Student: What kind of surface does this antibody Fv have to cover?

Tutor: A stretch of strands, loops and helix on the RHS repeat protein from Eubacterium ventriosum, mixing tyrosines with charged residues. Every structure here is a prediction, and each verdict on binding is computed from those structures, not measured.

Student: The target sequence is: MSFTWSRGRQLENITFKDDTKATYKYNESGLRIYKDTETATTTYEWDDTKLIRETVTYKTIEKKYDIWYLYDSTGSVVGYEYNYINDQDKKCSDKIYYEKDLQGNVIGLLDSQGKVIATYAYDAWGNIIDSVCHLYGE

The starting Fv is: VH: QVQLQQSGAELVKPGASVKLSCKASGYTFRLYLVNWVRQRPEQGLEWIGWILSLNRWIQYNEKFKGKATLTTDTSSSTAYMQLSRLTSEDSAVYFCARGRIGSGLDYWGQGTLVTVSA VL: DIVMTQSPATLSVTPGDRVSLSCRASQSVRRFLHWYQQKSHESPRLLIKYAKMLESGIPSRFSGSGSGSDFTLSINSVEPEDVGVYYCQNVYNKSYTFGAGTKLELK

Structure prediction before any mutation:
């Protein structure tokens, strides 16, 4: 694994053992605006320091999607809107909401009707140690 | 532990349709492709297509367009393949397998034998 | 459509042999090529991903090389359990094509 830097501190390139690499670009404030891998390109749009949109464009198929992040009045992210074009060329949109514990960790994903569709567990260091999809809870 | 459990063997008449199922467990179903692969007797592997449940993206091998129809039921973590207008050349074992776009097929179902016989 | 050509069709070996299996694409697939092993009466098993990357749990005697249109799967010391058919698969574009396979058998 090797790394390339710009402006002294911003990670610009990662090269893995198998010669796969990821390329990153950053704005003047040091926020990531671009990620490029062998399978996809991702762009990131910011409102000041809040991430408001990610767009993923696949290289090996003619597909893309975007995610618009949703924030409450206090500025905390509460979910996202997932947008794509389906197999019949129709624009589709799904809203997904975060379920959080008392510390603010995301412990699940909820659909627009409040149904739990994924669950997460964390270790003492904040790493995800378990995830379960609860498309139908039980 | 990731598992893909396929439906049982099918014996059908020429001209009929059949719908095969592939029930996934042990992973987030909607985030992975389900690929379908045909293997006719004493022959190699043929890729039929894949479907991504998350956004209903579908890719077919051109050879199988009109023959195979891929769907999913995200609520039951199940992928389906309908094969229509069956002929004896459709007699084969049909596998489902998961992967991500551009990645290898890391888990496979046990296969479903379809026999088309008059 | 990208045609994947595997050679030889059959390879007869003695345990301990070093063997190489060839896979050629009709046009470049870069490194978007995977290798599978299928033993008799079993589902295929992923061996090598992205031409060179050994899948977890696969013995280190297996290795892959190549990029673009010429690829090789190598077994540096064949064991009796390696008998089966080996397939390469292109996943570069919309059509995920397999080669016809190489049958590895004991002499």
């Amino acid at each position: 694994m090797s790394f390339t830097w710009s402006r002294g501190r911003q990670l610009e390139n990662i090269t893995f053992k198998d010669d796969t690499k990821a390329t990153y670009k950053y704005n003047e404030s040091g926020l990531r605006i671009y990620k490029d891998t062998e399978t996809a390109t991702t762009t990131y749009e910011w409102d000041d320091t809040k991430l408001i949109r990610e767009t993923v464009t696949y290289k090996t198929i003619e597909k893309k999607y975007d995610i618009w992040y949703l924030y409450d009045s206090t500025g905390s992210v509460v979910g996202y809107e997932y947008n794509y074009i389906n197999d019949q060329d129709k624009k589709c949109s799904d809203k997904i909401y975060y379920e959080k514990d008392l510390q603010g960790n995301v412990i699940g994903l909820l659909d627009s009707q409040g149904k739990v569709i994924a669950t997460y567990a964390y270790d003492a260091w904040g790493n995800i140690i378990d995830s379960v999809c609860h498309l139908y809870g039980e | 532990q990731v598992q893909l459990q396929q439906s049982g063997a099918e014996l059908v008449k020429p001209g009929a349709s059949v719908k095969l199922s592939c029930k996934a467990s042990g992973y987030t179903f909607r985030l992975y492709l389900v690929n379908w692969v045909r293997q006719r007797p004493e022959q190699g592997l043929e890729w039929i297509g894949w479907i991504l449940s998350l956004n209903r993206w579908i890719q077919y091998n051109e050879k199988f367009k009109g023959k195979a129809t891929l769907t999913t039921d995200t609520s039951s973590s199940t992928a389906y393949m309908q094969l229509s207008r069956l002929t004896s050349e459709d007699s084969a074992v049909y596998f489902c397998a998961r992967g991500r776009i551009g990645s290898g097929l890391d888990y496979w179902g046990q296969g479903t034998l379809v026999t088309v016989s008059a | 459509d990208i045609v994947m050509t595997q050679s030889p069709a059959t390879l007869s070996v003695t345990p301990g042999d070093r063997v190489s299996l060839s896979c050629r694409a009709s046009q470049s697939v870069r490194r978007f090529l995977h290798w599978y092993q299928q033993k008799s009466h079993e589902s295929p098993r992923l061996l090598i991903k992205y031409a060179k990357m050994l899948e977890s749990g696969i013995p280190s005697r297996f290795s892959g090389s190549g990029s673009g249109s010429d690829f090789t799967l190598s077994i540096n010391s064949v064991e009796p359990e390696d008998v089966g058919v080996y397939y390469c698969q292109n996943v570069y574009n919309k059509s995920y094509t397999f080669g016809a396979g190489t049958k590895l058998e004991l002499k």

Numbering runs sequentially along each chain. What happens with VH Thr28 to Asp in CDR-H1 and VH Trp57 to Tyr in CDR-H2?

Tutor: The calculation disfavors the pair. One adds a negative charge and the other shrinks an aromatic ring, but neither this variant nor the start docks reliably, so contacts cannot explain it.

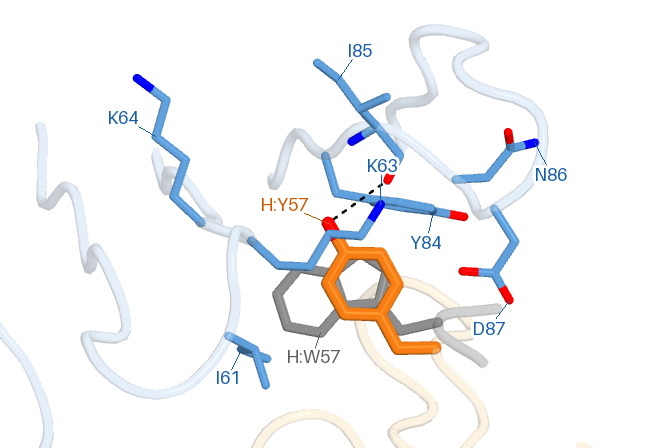
VH Trp57 to Tyr near target Ile61, Lys63, Lys64 and Tyr84, with the old side chain gray, the new one orange and target residues blue. In every panel, a dashed line is a polar contact in that particular model; the text follows the consensus of the predictions, so the two can differ.

Student: And VH Ile58 to Met in CDR-H2, with VH Ile101 to Leu in CDR-H3?

Tutor: The modelled interaction gets weaker. Both keep hydrophobic character while changing shape, and the placement remains too uncertain to say which matters.

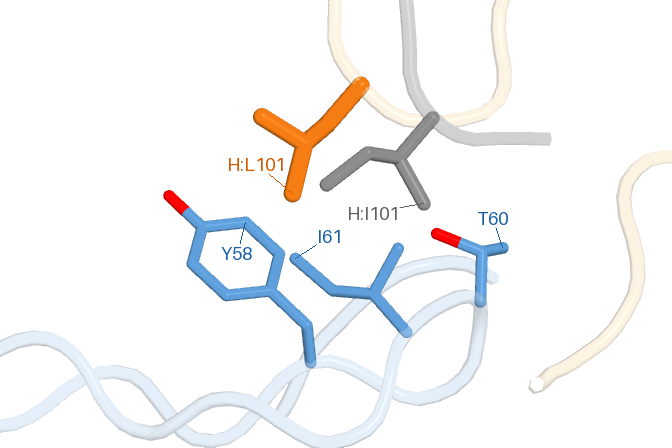
VH Ile101 to Leu, with target Tyr58, Thr60 and Ile61.

Student: What about VH Arg30 to Gly in CDR-H1 and VH Asn55 to Leu in CDR-H2?

Tutor: They are predicted to be tolerated, with no real change. Removing a charge and replacing an amide with hydrocarbon leaves the docking unresolved. The start remains the parent sequence.

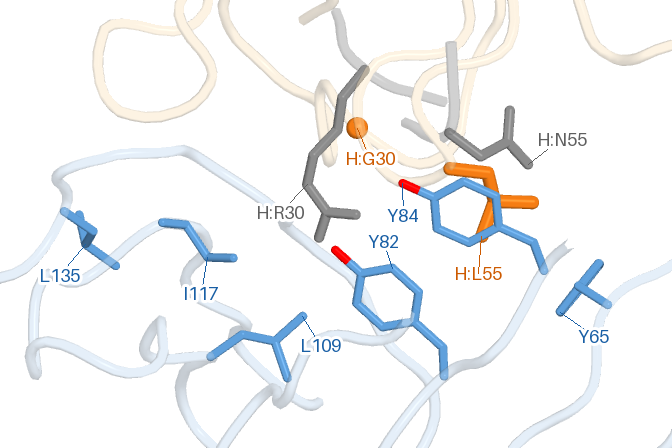
VH Asn55 to Leu and Arg30 to Gly, with target residues including Tyr65, Tyr82 and Tyr84.

Student: How do VL Val91 to Thr and VL Tyr92 to Ser fare in CDR-L3?

Tutor: They are favored by the calculation, and both enter the parent sequence. A credible binding pose appears, although each new residue only grazes target Thr60, in a loop. Losing the bulky ring may let the antibody settle, but these light contacts explain little, and neither substitution can be credited alone.

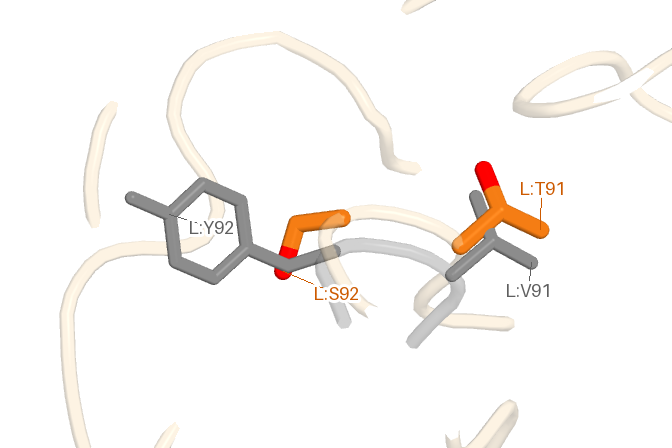
VL Tyr92 to Ser and Val91 to Thr, with no target residue near enough to draw.

Student: Suppose VH Trp50 goes to Leu in CDR-H2, and VL Ser92 to Arg.

Tutor: That is predicted to be damaging. In the parent sequence, VH Trp50 rests against target Ile61 and VL Ser92 brushes target Thr60; the variant has no dependable pose. Leucine may cover too little of the isoleucine, or arginine may crowd the loop.

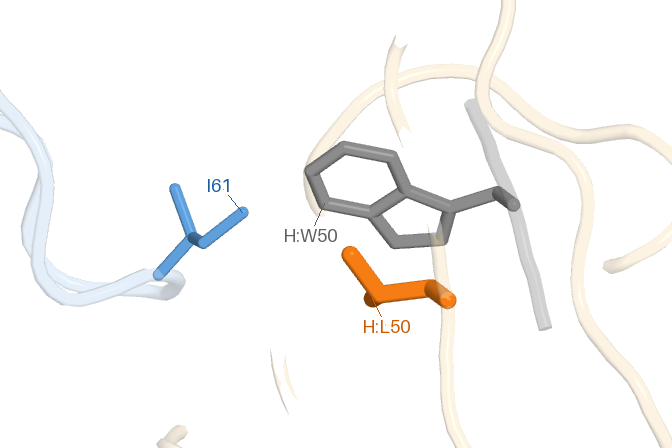
VH Trp50 to Leu, with target Ile61.

Student: What about VH Asn55 to Lys with VH Trp57 to Asp?

Tutor: The modelled interaction gets much weaker. VH Asn55 hydrogen-bonds to target Tyr82 and lies against Tyr84. VH Trp57 contacts target Tyr58, Ile61, Lys63 and Lys64, and hydrogen-bonds to the Ile85 backbone. With two charges in their place, the docking becomes unreliable. Aspartate might seem suited to the lysines, but it probably cannot replace a broad ring.

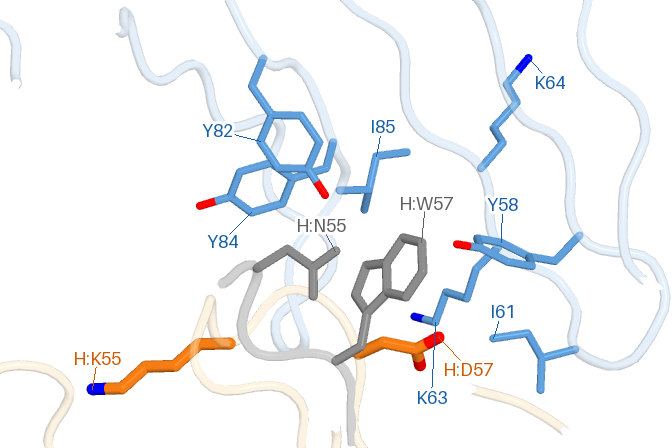
VH Trp57 to Asp and Asn55 to Lys, laid onto the earlier design's pose, with target residues including Tyr58, Ile61, Tyr82 and Tyr84.

Student: And VL Met53 to Arg in CDR-L2, with VL Asn93 to Pro in CDR-L3?

Tutor: The calculation strongly disfavors them. VL Met53 has no consistent target contact and VL Asn93 only skims target Thr60, yet the variant loses its defined placement. The contacts do not account for this, though proline could distort the loop by restricting its backbone.

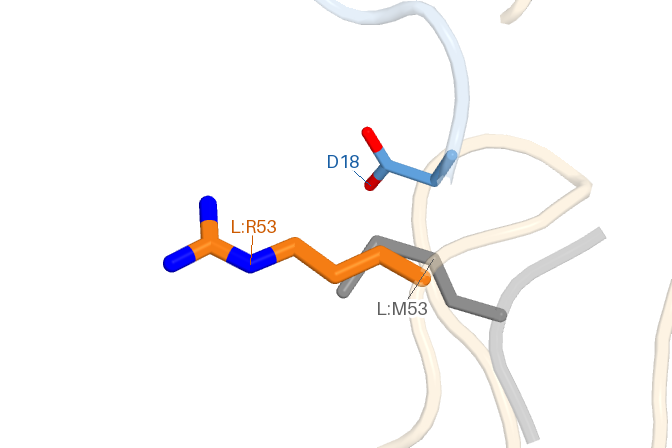
VL Met53 to Arg, with target Asp18.

Student: What comes of VH Thr28 to Ile and VH Asn55 to Phe?

Tutor: They are predicted to be highly advantageous, and both are carried forward. VH Phe55 gives up the hydrogen bond but nestles against target Tyr65, Tyr82 and Tyr84, a cluster on the strands that plausibly suits an aromatic ring. VH position 28, previously without a stable contact, now grazes target Tyr136, Gly137 and Glu138. VL Met53 gains contact with target Thr20, while VL Lys94 loses a backbone hydrogen bond with target Thr60. Phenylalanine looks the likelier contributor, but the two arrive together.

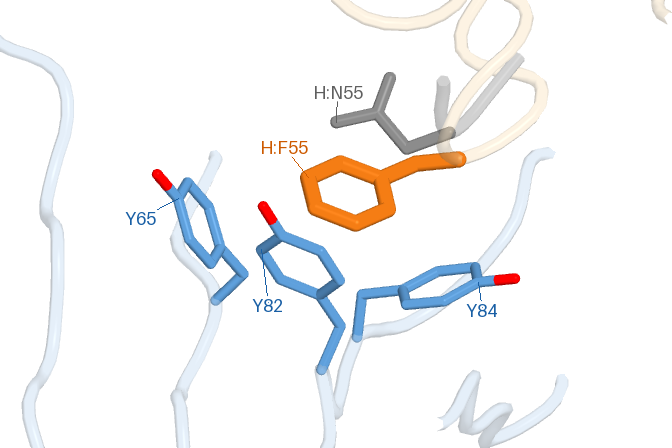
VH Asn55 to Phe, with target Tyr65, Tyr82 and Tyr84.

Student: How about VH Leu54 to Phe in CDR-H2, with VL Ser92 to Asp?

Tutor: This variant is disfavored by the calculation. VH position 54 still meets target Tyr82, and VL position 92 still brushes target Thr60, but the antibody shifts and VL Met53 leaves target Thr20. Either the added bulk or the added charge could be responsible.

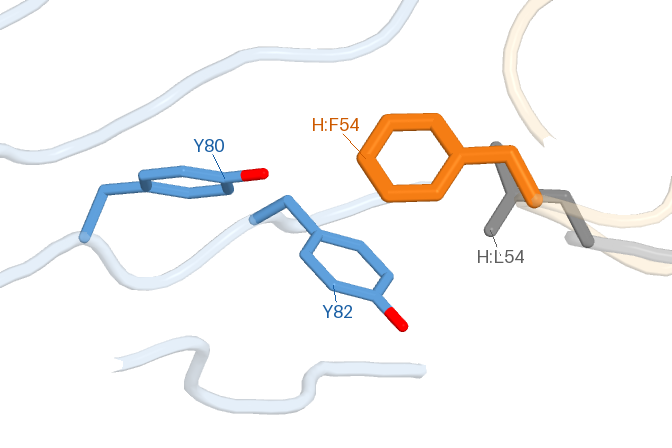
VH Leu54 to Phe, with target Tyr80 and Tyr82.

Student: And VH Phe55 to Tyr alone?

Tutor: It is predicted to be severely damaging. The ring touches the same three tyrosines, but the pose moves. VL Phe32 and Tyr50 lose target Thr39, and VL Met53 trades target Thr20 for Asp18. VH Trp57 gains target Ile61 and the VL Lys94 backbone bond returns, evidently without compensating. The extra hydroxyl may not fit in the cluster, displacing the whole Fv.

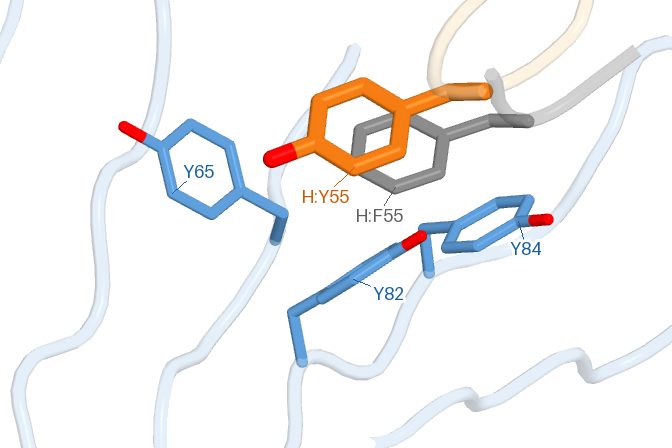
VH Phe55 to Tyr, with target Tyr65, Tyr82 and Tyr84.

Student: What does VH Ile101 to Thr do?

Tutor: It weakens the modelled interaction. Isoleucine bridges target Tyr58 and Ile61, whereas the smaller, more polar threonine reaches only Ile61. The antibody shifts: VH Trp57 and VL Arg31 gain contacts, but VH Trp57 loses target Asn86, VL Tyr50 loses target Thr39 and VL Met53 loses target Thr20. The site seems to need isoleucine's hydrophobic reach.

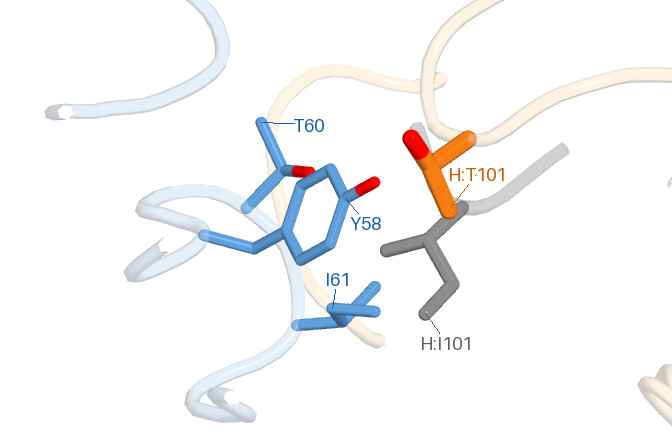
VH Ile101 to Thr, with target Tyr58, Thr60 and Ile61.

Student: And its CDR-H3 neighbor, VH Arg100 to Gln?

Tutor: The modelled interaction gets stronger, so glutamine joins the parent sequence. Arginine has no lasting target contact, while glutamine lightly touches target Phe16 and Asp18. VH Arg30 gains a salt bridge to target Glu12, although VH Trp57 loses target Lys64 and Asn86. Removing a long, unpaired charge may let this side sit closer.

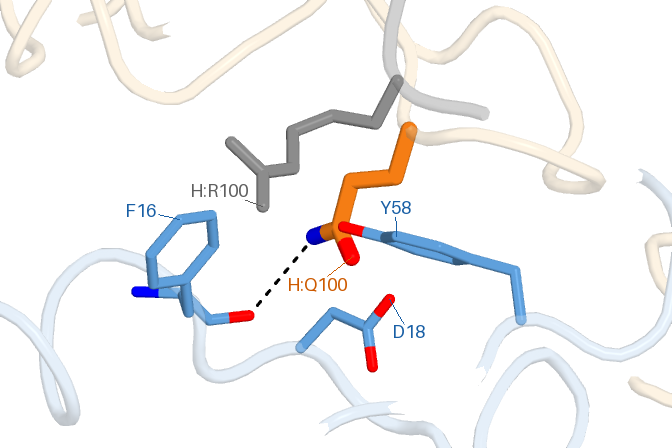
VH Arg100 to Gln, with target Phe16, Asp18 and Tyr58.

Student: What about VH Leu31 to Ile in CDR-H1, with VL Ser92 to Tyr?

Tutor: The calculation disfavors this combination. VH Leu31 lies against target Glu12 and Phe16 in the helix, and isoleucine, branching nearer the backbone, holds neither. VL Tyr92 still only grazes target Thr60. The pose shifts, adding contacts with target Lys64 and Leu135 but breaking the Glu12 salt bridge and hydrogen bonds to target Asp87 and Lys59. Either substitution could drive that.

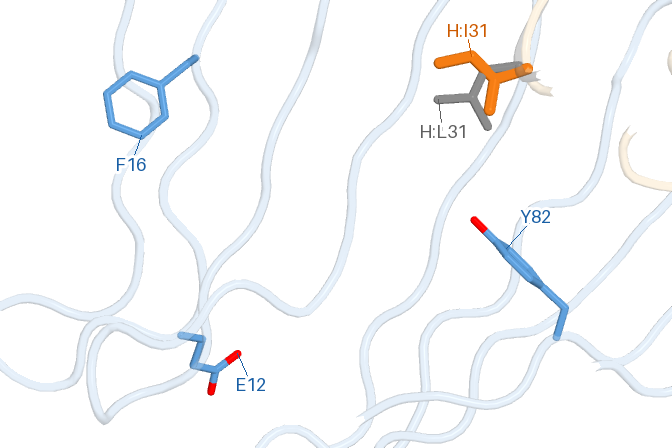
VH Leu31 to Ile, with target Glu12, Phe16 and Tyr82.

Student: And VL Arg31 to Lys in CDR-L1, with VL Ser56 to Asn in CDR-L2?

Tutor: They are predicted to be tolerated, with essentially no change, and the parent sequence stays. The VL Arg31 salt bridge to target Glu38 fades to a slight touch, and VL Met53 loses target Thr20. VL position 56 has no regular contact either way. That salt bridge appears dispensable.

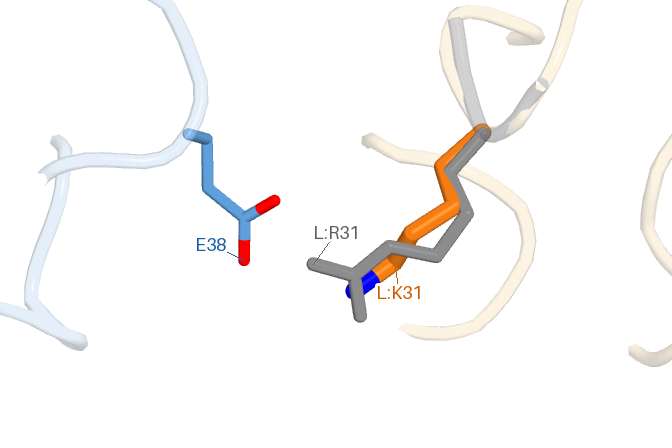
VL Arg31 to Lys, with target Glu38.

Student: Which design comes out best overall?

Tutor: The one carrying VH Ile28, Phe55 and Gln100 with VL Thr91 and Ser92. Its predicted binding is far better than the start's, though its interface is modelled with only moderate confidence. Its sequence is: VH: QVQLQQSGAELVKPGASVKLSCKASGYIFRLYLVNWVRQRPEQGLEWIGWILSLFRWIQYNEKFKGKATLTTDTSSSTAYMQLSRLTSEDSAVYFCARGQIGSGLDYWGQGTLVTVSA VL: DIVMTQSPATLSVTPGDRVSLSCRASQSVRRFLHWYQQKSHESPRLLIKYAKMLESGIPSRFSGSGSGSDFTLSINSVEPEDVGVYYCQNTSNKSYTFGAGTKLELK

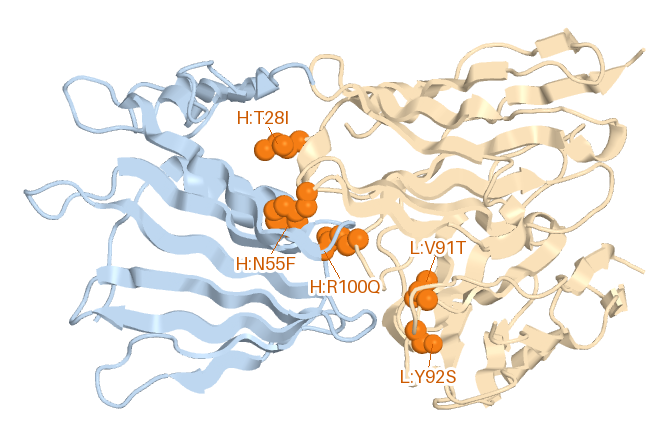
The whole final complex, with the target pale blue, the binder pale orange and side chains that differ from the start as orange spheres.

Student: So what does this target want from a binder?

Tutor: The predictions favor a hydrophobic center. VH Phe55 fits target Tyr65, Tyr82 and Tyr84, with VH Leu54 alongside. VH Trp50, Trp57 and Ile101 together cover target Tyr58, Ile61 and Lys63. At the helix, VH Ile28 meets target Thr15, VH Leu31 meets Phe16 and VH Arg30 pairs with Glu12, with neutral glutamine preferred to arginine at VH 100. VL Phe32, Tyr50 and Met53 cover target Glu38 and neighboring loop threonines, and small, neutral serine suits VL 92.

The clearest things to avoid are tyrosine at VH 55 and threonine at VH 101. Charges at VH 55 and 57, bulk or charge at VL 92, and proline at VL 93 also look unfavorable, though that evidence comes only from paired substitutions.